Side-chain changes in a minibinder against a RING-type domain-containing protein

The target was a RING-type domain-containing protein from Eumetazoa.

Target sequence: MHIDMLMERRIKLEALNNHIICTICQGYLIDATTVTECLHTFCKSCLVKHLEENNTCPTCQQVIHQSHPLNYISFDRTMQDIVYKLVPELQDSEFLEQTTVVGYFPTP

Starting binder: QYKYKENAELIQRIKIEGISRAKKGRYIADVEIYRYKRKDGKEMVLLDIDGFEILQNKREYLRFLRMLESN

Co-folded model of the target and the binder:
Amino acid sequence: MHIDMLMERRIKLEALNNHIICTICQGYLIDATTVTECLHTFCKSCLVKHLEENNTCPTCQQVIHQSHPLNYISFDRTMQDIVYKLVPELQDSEFLEQTTVVGYFPTP
Amino acid sequence: QYKYKENAELIQRIKIEGISRAKKGRYIADVEIYRYKRKDGKEMVLLDIDGFEILQNKREYLRFLRMLESN
């Protein structure tokens, strides 16, 4: 590293929340699914449900596709990997919720 | 394991801080951003989060930059 021009930036995680939270459910992204045209990302279940009655991106209101919007969304592994690395509790919380929900545990 | 970094130029270091219940305190993730040129000259971006490498195309990189600039 020969150049002292590289500045280390310090960023609070909460400042990134607007980009890693699904605006439909207000939770962190689960099965992050991106509208390929505009790159806005939502939980898979949330976006699929929204598209049952709408053909627009919930964030920017662009029409995704007139008649086949589900063909223009896809799983976003890059975004999901970023979310899991920035919010590691999400993986633990999802695991714990699947195994520790009171009154609804799967058999041990 | 580190083959992308061998042909990449570091352009930015970022520390992300916050409070994590899983880590019982202050969370810090070390992020490094590298410029990576393919043999055909196409420019890509390598995102390294605590040693985990994520290769991004131009659109994904610009999206990531917008995430960083919203603060």

Every structure and binding effect described here was predicted by computation rather than measured.

Swapped into the starting binder, the Tyr27 to Trp change left predicted binding about the same and was not kept. Tyrosine had hydrogen-bonded to the backbone of target Lys85 and rested against Leu86. Tryptophan retained only the Leu86 contact, suggesting that the hydrogen bond was dispensable.

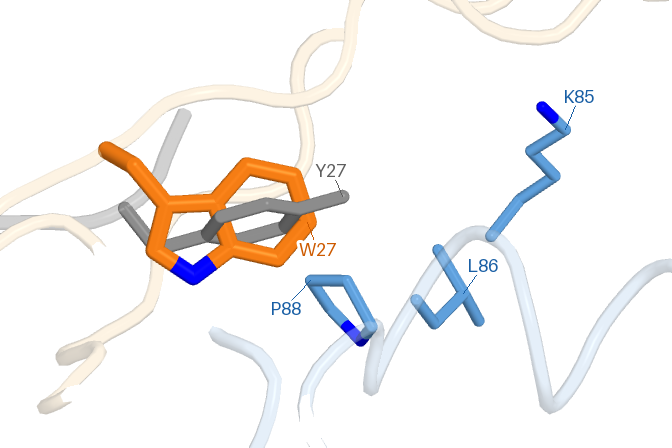
Tyr27 to Trp beside target Lys85, Leu86 and Pro88, with the old side chain gray, the new one orange and target residues blue. Each close-up shows one of several predicted models, with close polar atoms joined by dashes; a bond that most other predictions lack is treated as absent in the text.

Changing Gln12 to Ile signalled a possible loss of predicted affinity, and the mutant was dropped. In the binder's first strand, glutamine had hydrogen-bonded to the backbone of target Met7 and lain against Arg9. Isoleucine merely touched Met7, so a polar side chain probably suited this site better.

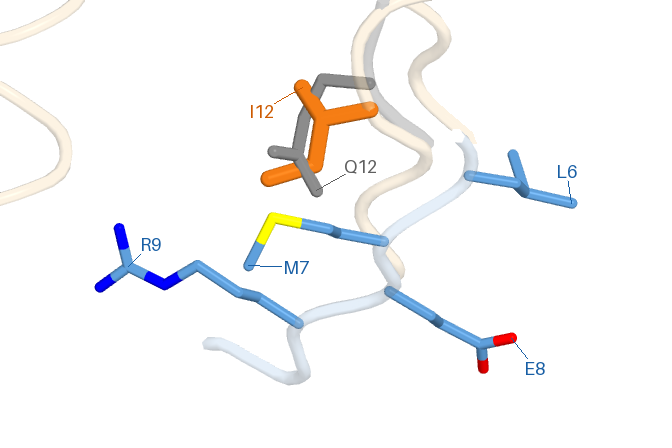
Gln12 to Ile beside target Met7, Glu8 and Arg9.

Given Ile14 to Phe, binding was expected to be essentially unaltered, and isoleucine stayed. Either side chain reached from the first strand to target Arg9 and Ile11. Nearby, binder Glu17 gained a salt bridge to target Lys12 while binder Arg13 lost its backbone bond to Arg9, perhaps an even trade.

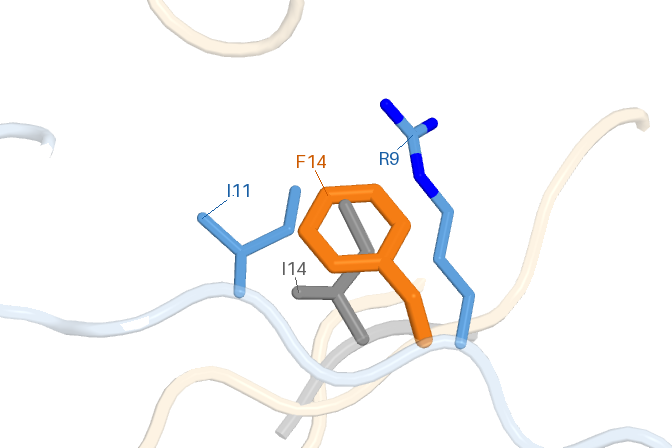
Ile14 to Phe beside target Arg9 and Ile11.

Introduced into the current lead, the Ile16 to Leu change impaired predicted binding and was discarded. This first-strand side chain still met target Leu16 but exchanged Leu13 for Ile11. Since the two isomers are similarly hydrophobic, shape was the likely cause.

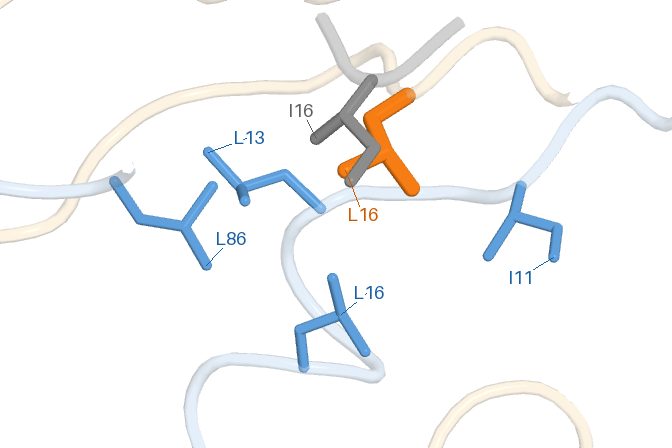
Ile16 to Leu among target Ile11, Leu13, Leu16 and Leu86.

For Arg13 to Tyr with Leu47 to Tyr, the prediction flagged a large possible affinity loss, and neither was kept. Arg13 had paired through its backbone with target Arg9, and Leu47, in the third strand, had touched target Ile82. The mutant could not be placed reliably on the target, leaving the cause unresolved.

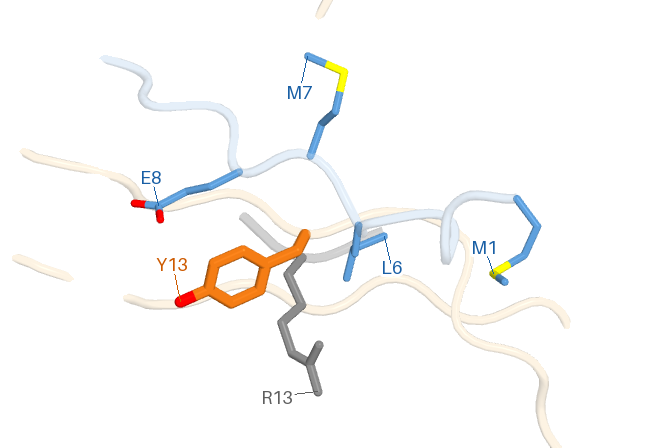
Arg13 to Tyr near target Leu6, Met7 and Glu8.

With Lys15 to Arg and Ile49 to Leu, binding was expected to diminish, and the pair was set aside. Arg15 preserved the backbone pairing and added a salt bridge to target Glu8, but lay near the like charge of Arg10. In the third strand, Leu49 kept contact with target Lys85 but lost Ile82, as did binder Leu47. Either repulsion or poorer packing could have been responsible.

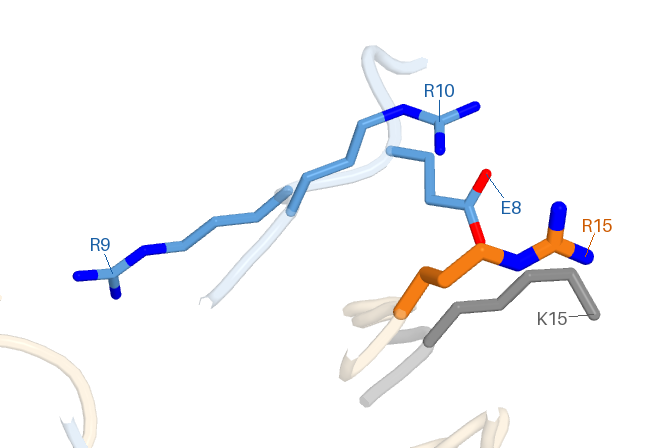
Lys15 to Arg beside target Glu8, Arg9 and Arg10.

Swapped into the current lead, the Gln56 to Leu change boosted predicted binding and was carried forward. Glutamine, in the fourth strand, had rested on target Thr78, which leucine only grazed. Binder Ile54 also left Thr78, and binder Arg59 lost hydrogen bonds to the target backbone at Thr36 and Glu37. These contacts did not explain the gain.

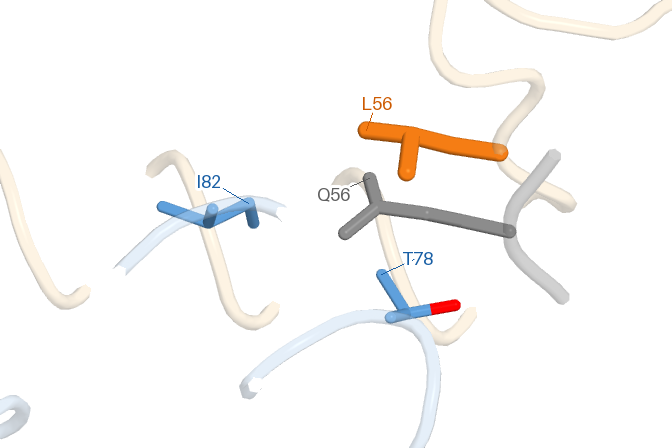
Gln56 to Leu near target Thr78 and Ile82.

Changing Lys15 to Asn pointed to a possible fall in computed affinity, so lysine remained. The backbone bonds to target Arg9 and Ile11 survived, but the shorter side chain no longer lay along Glu8 and Arg10. Lysine's long hydrocarbon stem may have supplied useful packing.

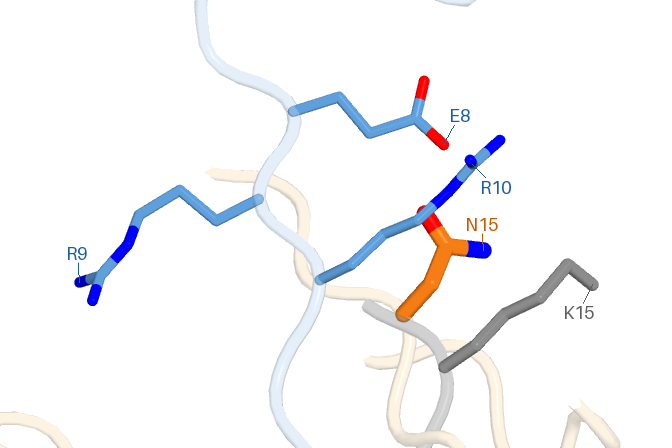
Lys15 to Asn beside target Glu8, Arg9 and Arg10.

Given Leu10 to Ala and Ile11 to Met in the binder, the model expected much the same binding, and neither was adopted. Leu10 had brushed target Ile3 and Leu6. Ala10 settled against Ile3, while Met11 grazed Leu6 from a position that had lacked a steady contact. This end of the first strand appeared tolerant.

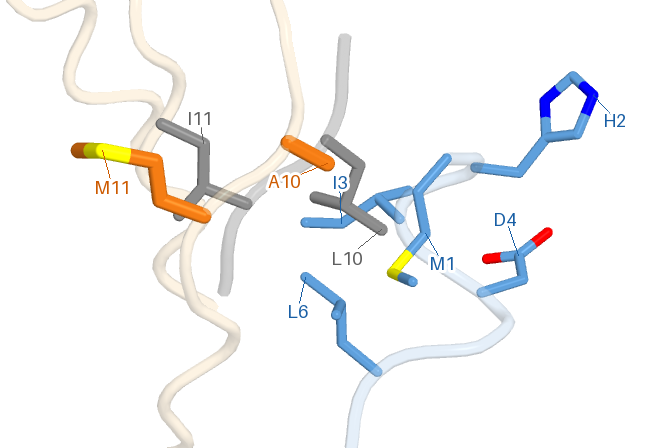
Leu10 to Ala and Ile11 to Met near target Ile3 and Leu6.

Placed together in the current lead, Ile19 to Val and Ala22 to Val strengthened predicted binding, and both were retained. Position 19, previously without a steady partner, made a backbone hydrogen bond to target Glu14. In the following loop, Ala22 had contacted only target Glu89, whereas valine lost a backbone bond to that residue but reached Tyr28 and Phe95 as well. Covering these aromatic rings plausibly helped, although neither change was tested alone.

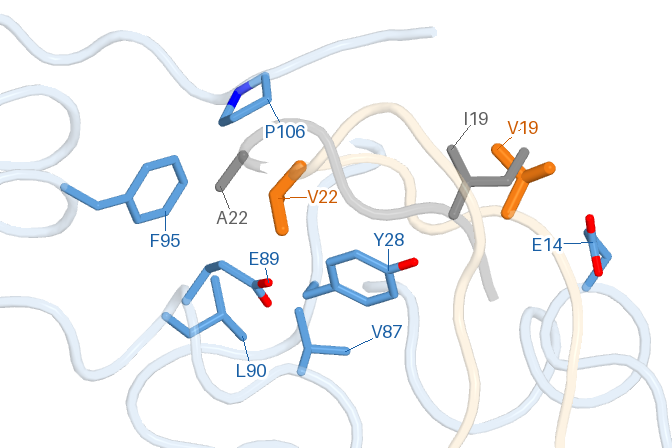
Ile19 to Val and Ala22 to Val near target Glu14, Tyr28, Glu89 and Phe95, with the old binder laid onto the new pose.

For Glu17 to Ala, the calculation flagged a large possible affinity loss, and the change was rejected. Alanine maintained the first strand's backbone bonds to target Ile11 and Leu13 but could not form glutamate's salt bridge to Arg10. Binder Arg21 also lost its hold on target Ile21, Gln26 and Tyr28, so the cost may have extended beyond the charge pair.

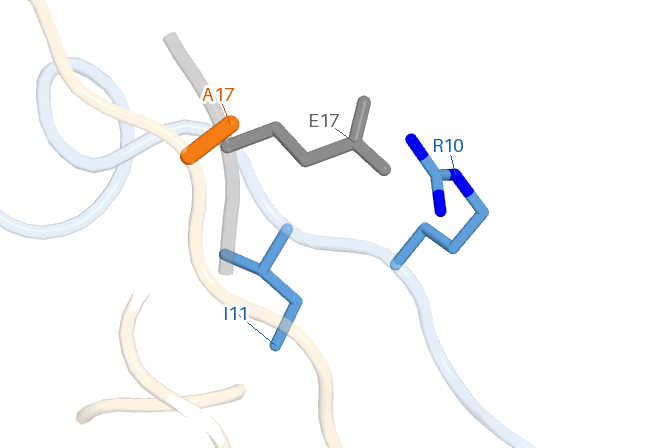
Glu17 to Ala beside target Arg10 and Ile11.

With Lys15 to Phe, binding was expected to stay about level, and the current lead stood. Like lysine, phenylalanine lay against target Arg10 and preserved the backbone pairing. Read alongside the asparagine mutant, this suggested that packing mattered more here than positive charge.

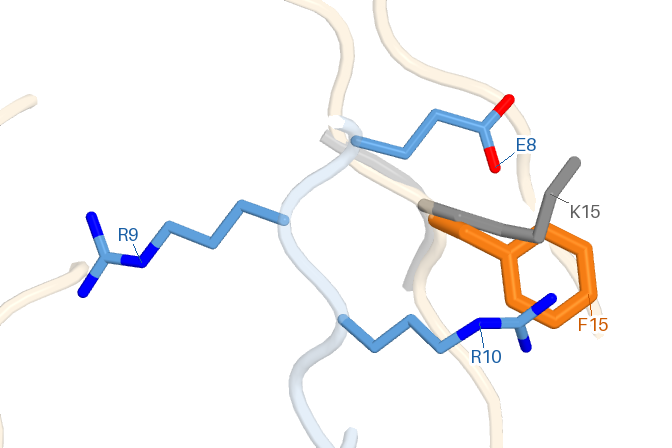
Lys15 to Phe beside target Glu8, Arg9 and Arg10.

Swapped into the current lead, the Leu68 to Arg change weakened predicted binding and was not kept. Leucine, in the binder's second helix, had nestled against target Ile11. Arginine gave up that contact and brought a positive charge close to target Arg9, both probably unfavorable.

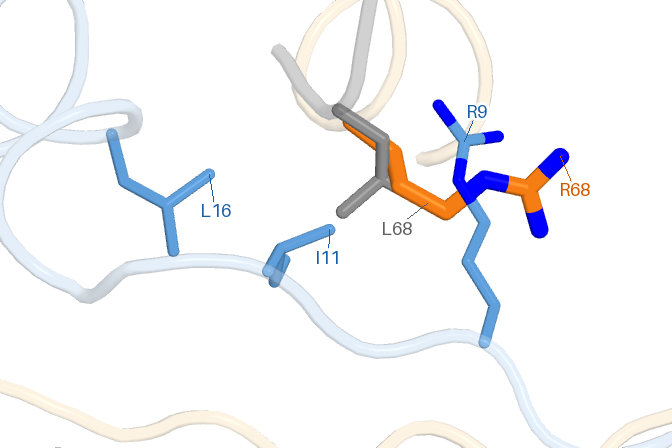
Leu68 to Arg near target Arg9, Ile11 and Leu16.

Combining Glu17 to Lys with Ile54 to Pro signalled a possible steep drop in predicted affinity, and both were discarded. Lys17 lost the salt bridge to target Arg10, echoing the alanine mutant. Pro54 touched target Thr78 in place of Asp81 and Ile82 and, lacking a backbone amide hydrogen, may have disturbed the fourth strand. Their effects could not be separated.

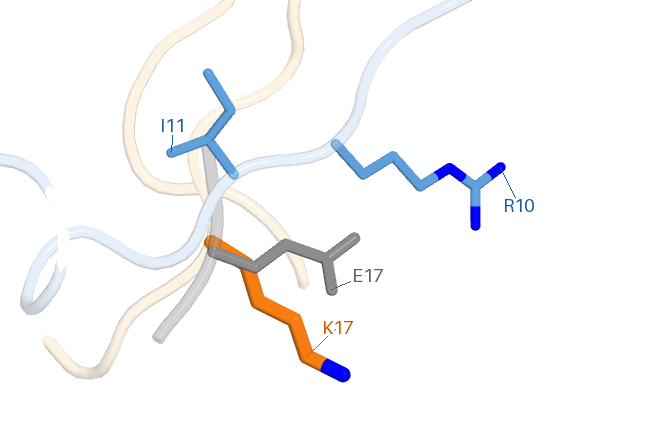
Glu17 to Lys beside target Arg10 and Ile11.

Given Glu60 to Val and Leu68 to Lys, both in the second helix, the model expected greatly diminished binding, and neither was retained. Valine still touched target Thr78 but could not replace glutamate's hydrogen bond to it. Lysine, like arginine before it, abandoned target Ile11, and it only skimmed Arg9. Either loss may have contributed.

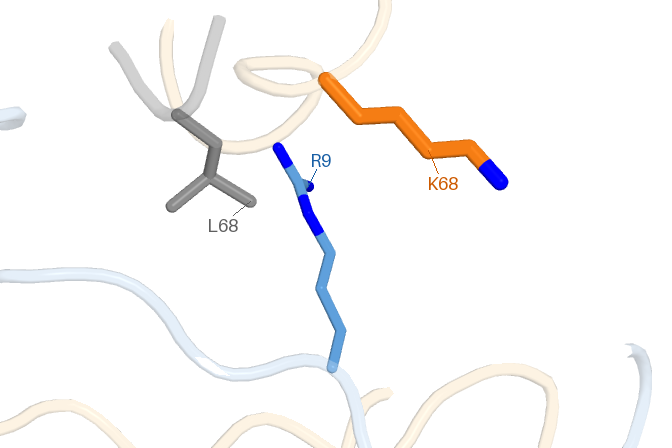
Leu68 to Lys near target Arg9, with the old binder laid onto the new pose.

Introduced into the current lead, Gln12 to Glu and Ala29 to Leu improved predicted binding and were carried forward. Glu12 traded the hydrogen bond to target Met7 for a salt bridge to Arg9. From the second strand, Leu29 reached target Leu86, where alanine had made no steady contact. Either could account for the gain. Binder Glu17 meanwhile lost its salt bridge to target Arg10, so that bridge alone may not explain the earlier preference for glutamate.

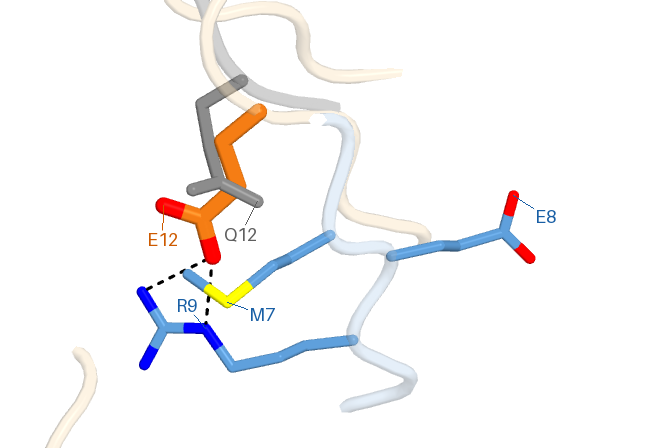
Gln12 to Glu beside target Met7, Glu8 and Arg9.

For Val22 to Thr with Leu56 to Tyr, the prediction flagged a large possible affinity loss, and the pair was dropped. Threonine still met target Phe95 and replaced valine's packing against Glu89 with an added hydrogen bond. Tyrosine pressed against target Thr78, which leucine had only brushed, and Ile82. Despite these additions, binder Arg21 lost target Tyr104 and Phe105, and binder Ile54 lost target Asp81, hinting at a disturbed fit that could not be assigned to either change.

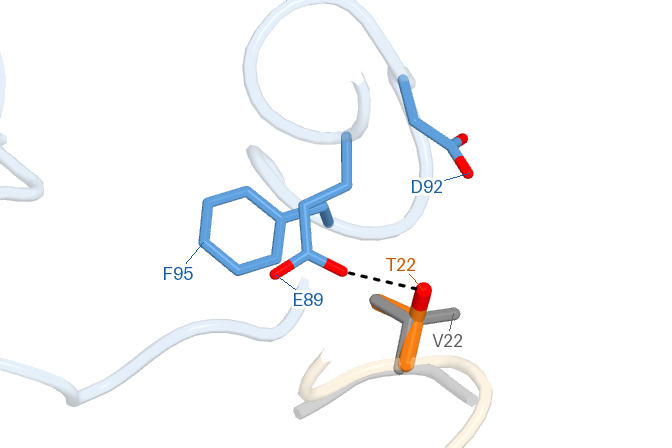
Val22 to Thr near target Glu89, Asp92 and Phe95.

Given Asp48 to Glu, binding was expected to be essentially unaltered, and aspartate stayed. Neither side chain made a lasting target contact from this third-strand position, consistent with the lack of effect.

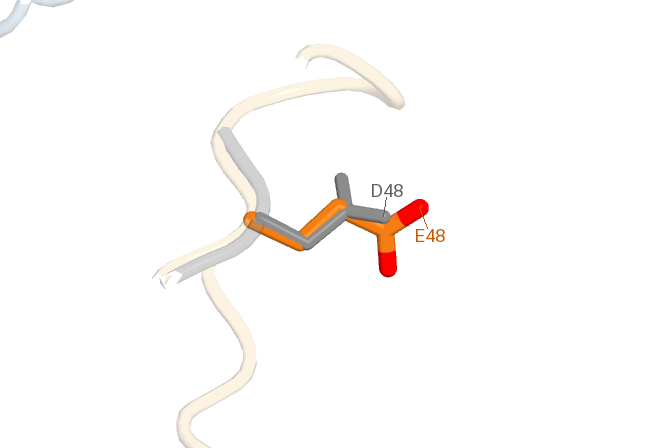
Asp48 to Glu, with no target residue close enough to be drawn.

The best design overall combined Gln12 to Glu, Ile19 to Val, Ala22 to Val, Ala29 to Leu and Gln56 to Leu. It was predicted to bind far better than the starting binder, with a confidently modelled interface.

Final binder: QYKYKENAELIERIKIEGVSRVKKGRYILDVEIYRYKRKDGKEMVLLDIDGFEILLNKREYLRFLRMLESN

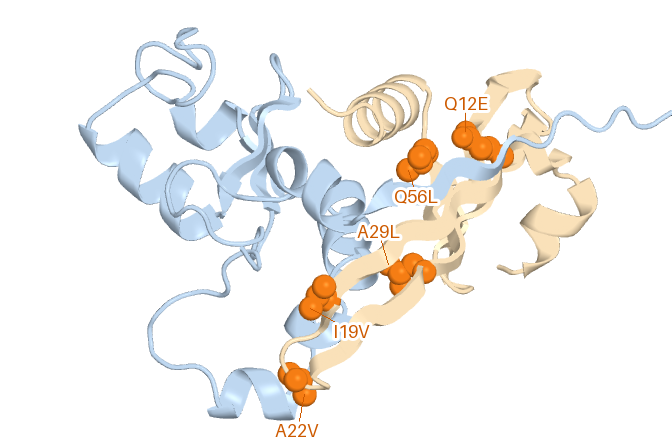
The whole final complex, with the target pale blue, the binder pale orange and the side chains that differ from the start as orange spheres.

Taken together, the predictions favored a binder whose first strand paired, through the backbone of positions 13, 15 and 17, with the target from Met7 to Leu13. Along that strand they preferred isoleucine at 16, glutamate at 17, and a side chain at 15 able to lie against target Arg10, as lysine and phenylalanine did. Position 14 accepted either isoleucine or phenylalanine. Glutamate at 12, facing target Arg9, was favored together with leucine at 29, facing target Leu86. Valines at 19 and 22 were likewise favored as a pair, the latter meeting target Phe95.

Elsewhere, the favored design set hydrophobic residues at binder positions 47, 49, 52, 54 and 64 against the target helix bearing Asp81, Ile82 and Lys85. Binder Glu60 hydrogen-bonded to target Thr78, binder Arg63 paired with target Asp76, and binder Leu68 covered target Ile11. Leucine was preferred at 56, for no reason evident from its contacts.

The predictions argued against isoleucine at 12, asparagine at 15, leucine at 16, removing the glutamate at 17, and placing a positive charge at 68 near target Arg9. Tyrosine at 13, 47 or 56, arginine at 15, threonine at 22, leucine at 49, proline at 54 and valine at 60 also warranted caution, although each was seen only alongside another change.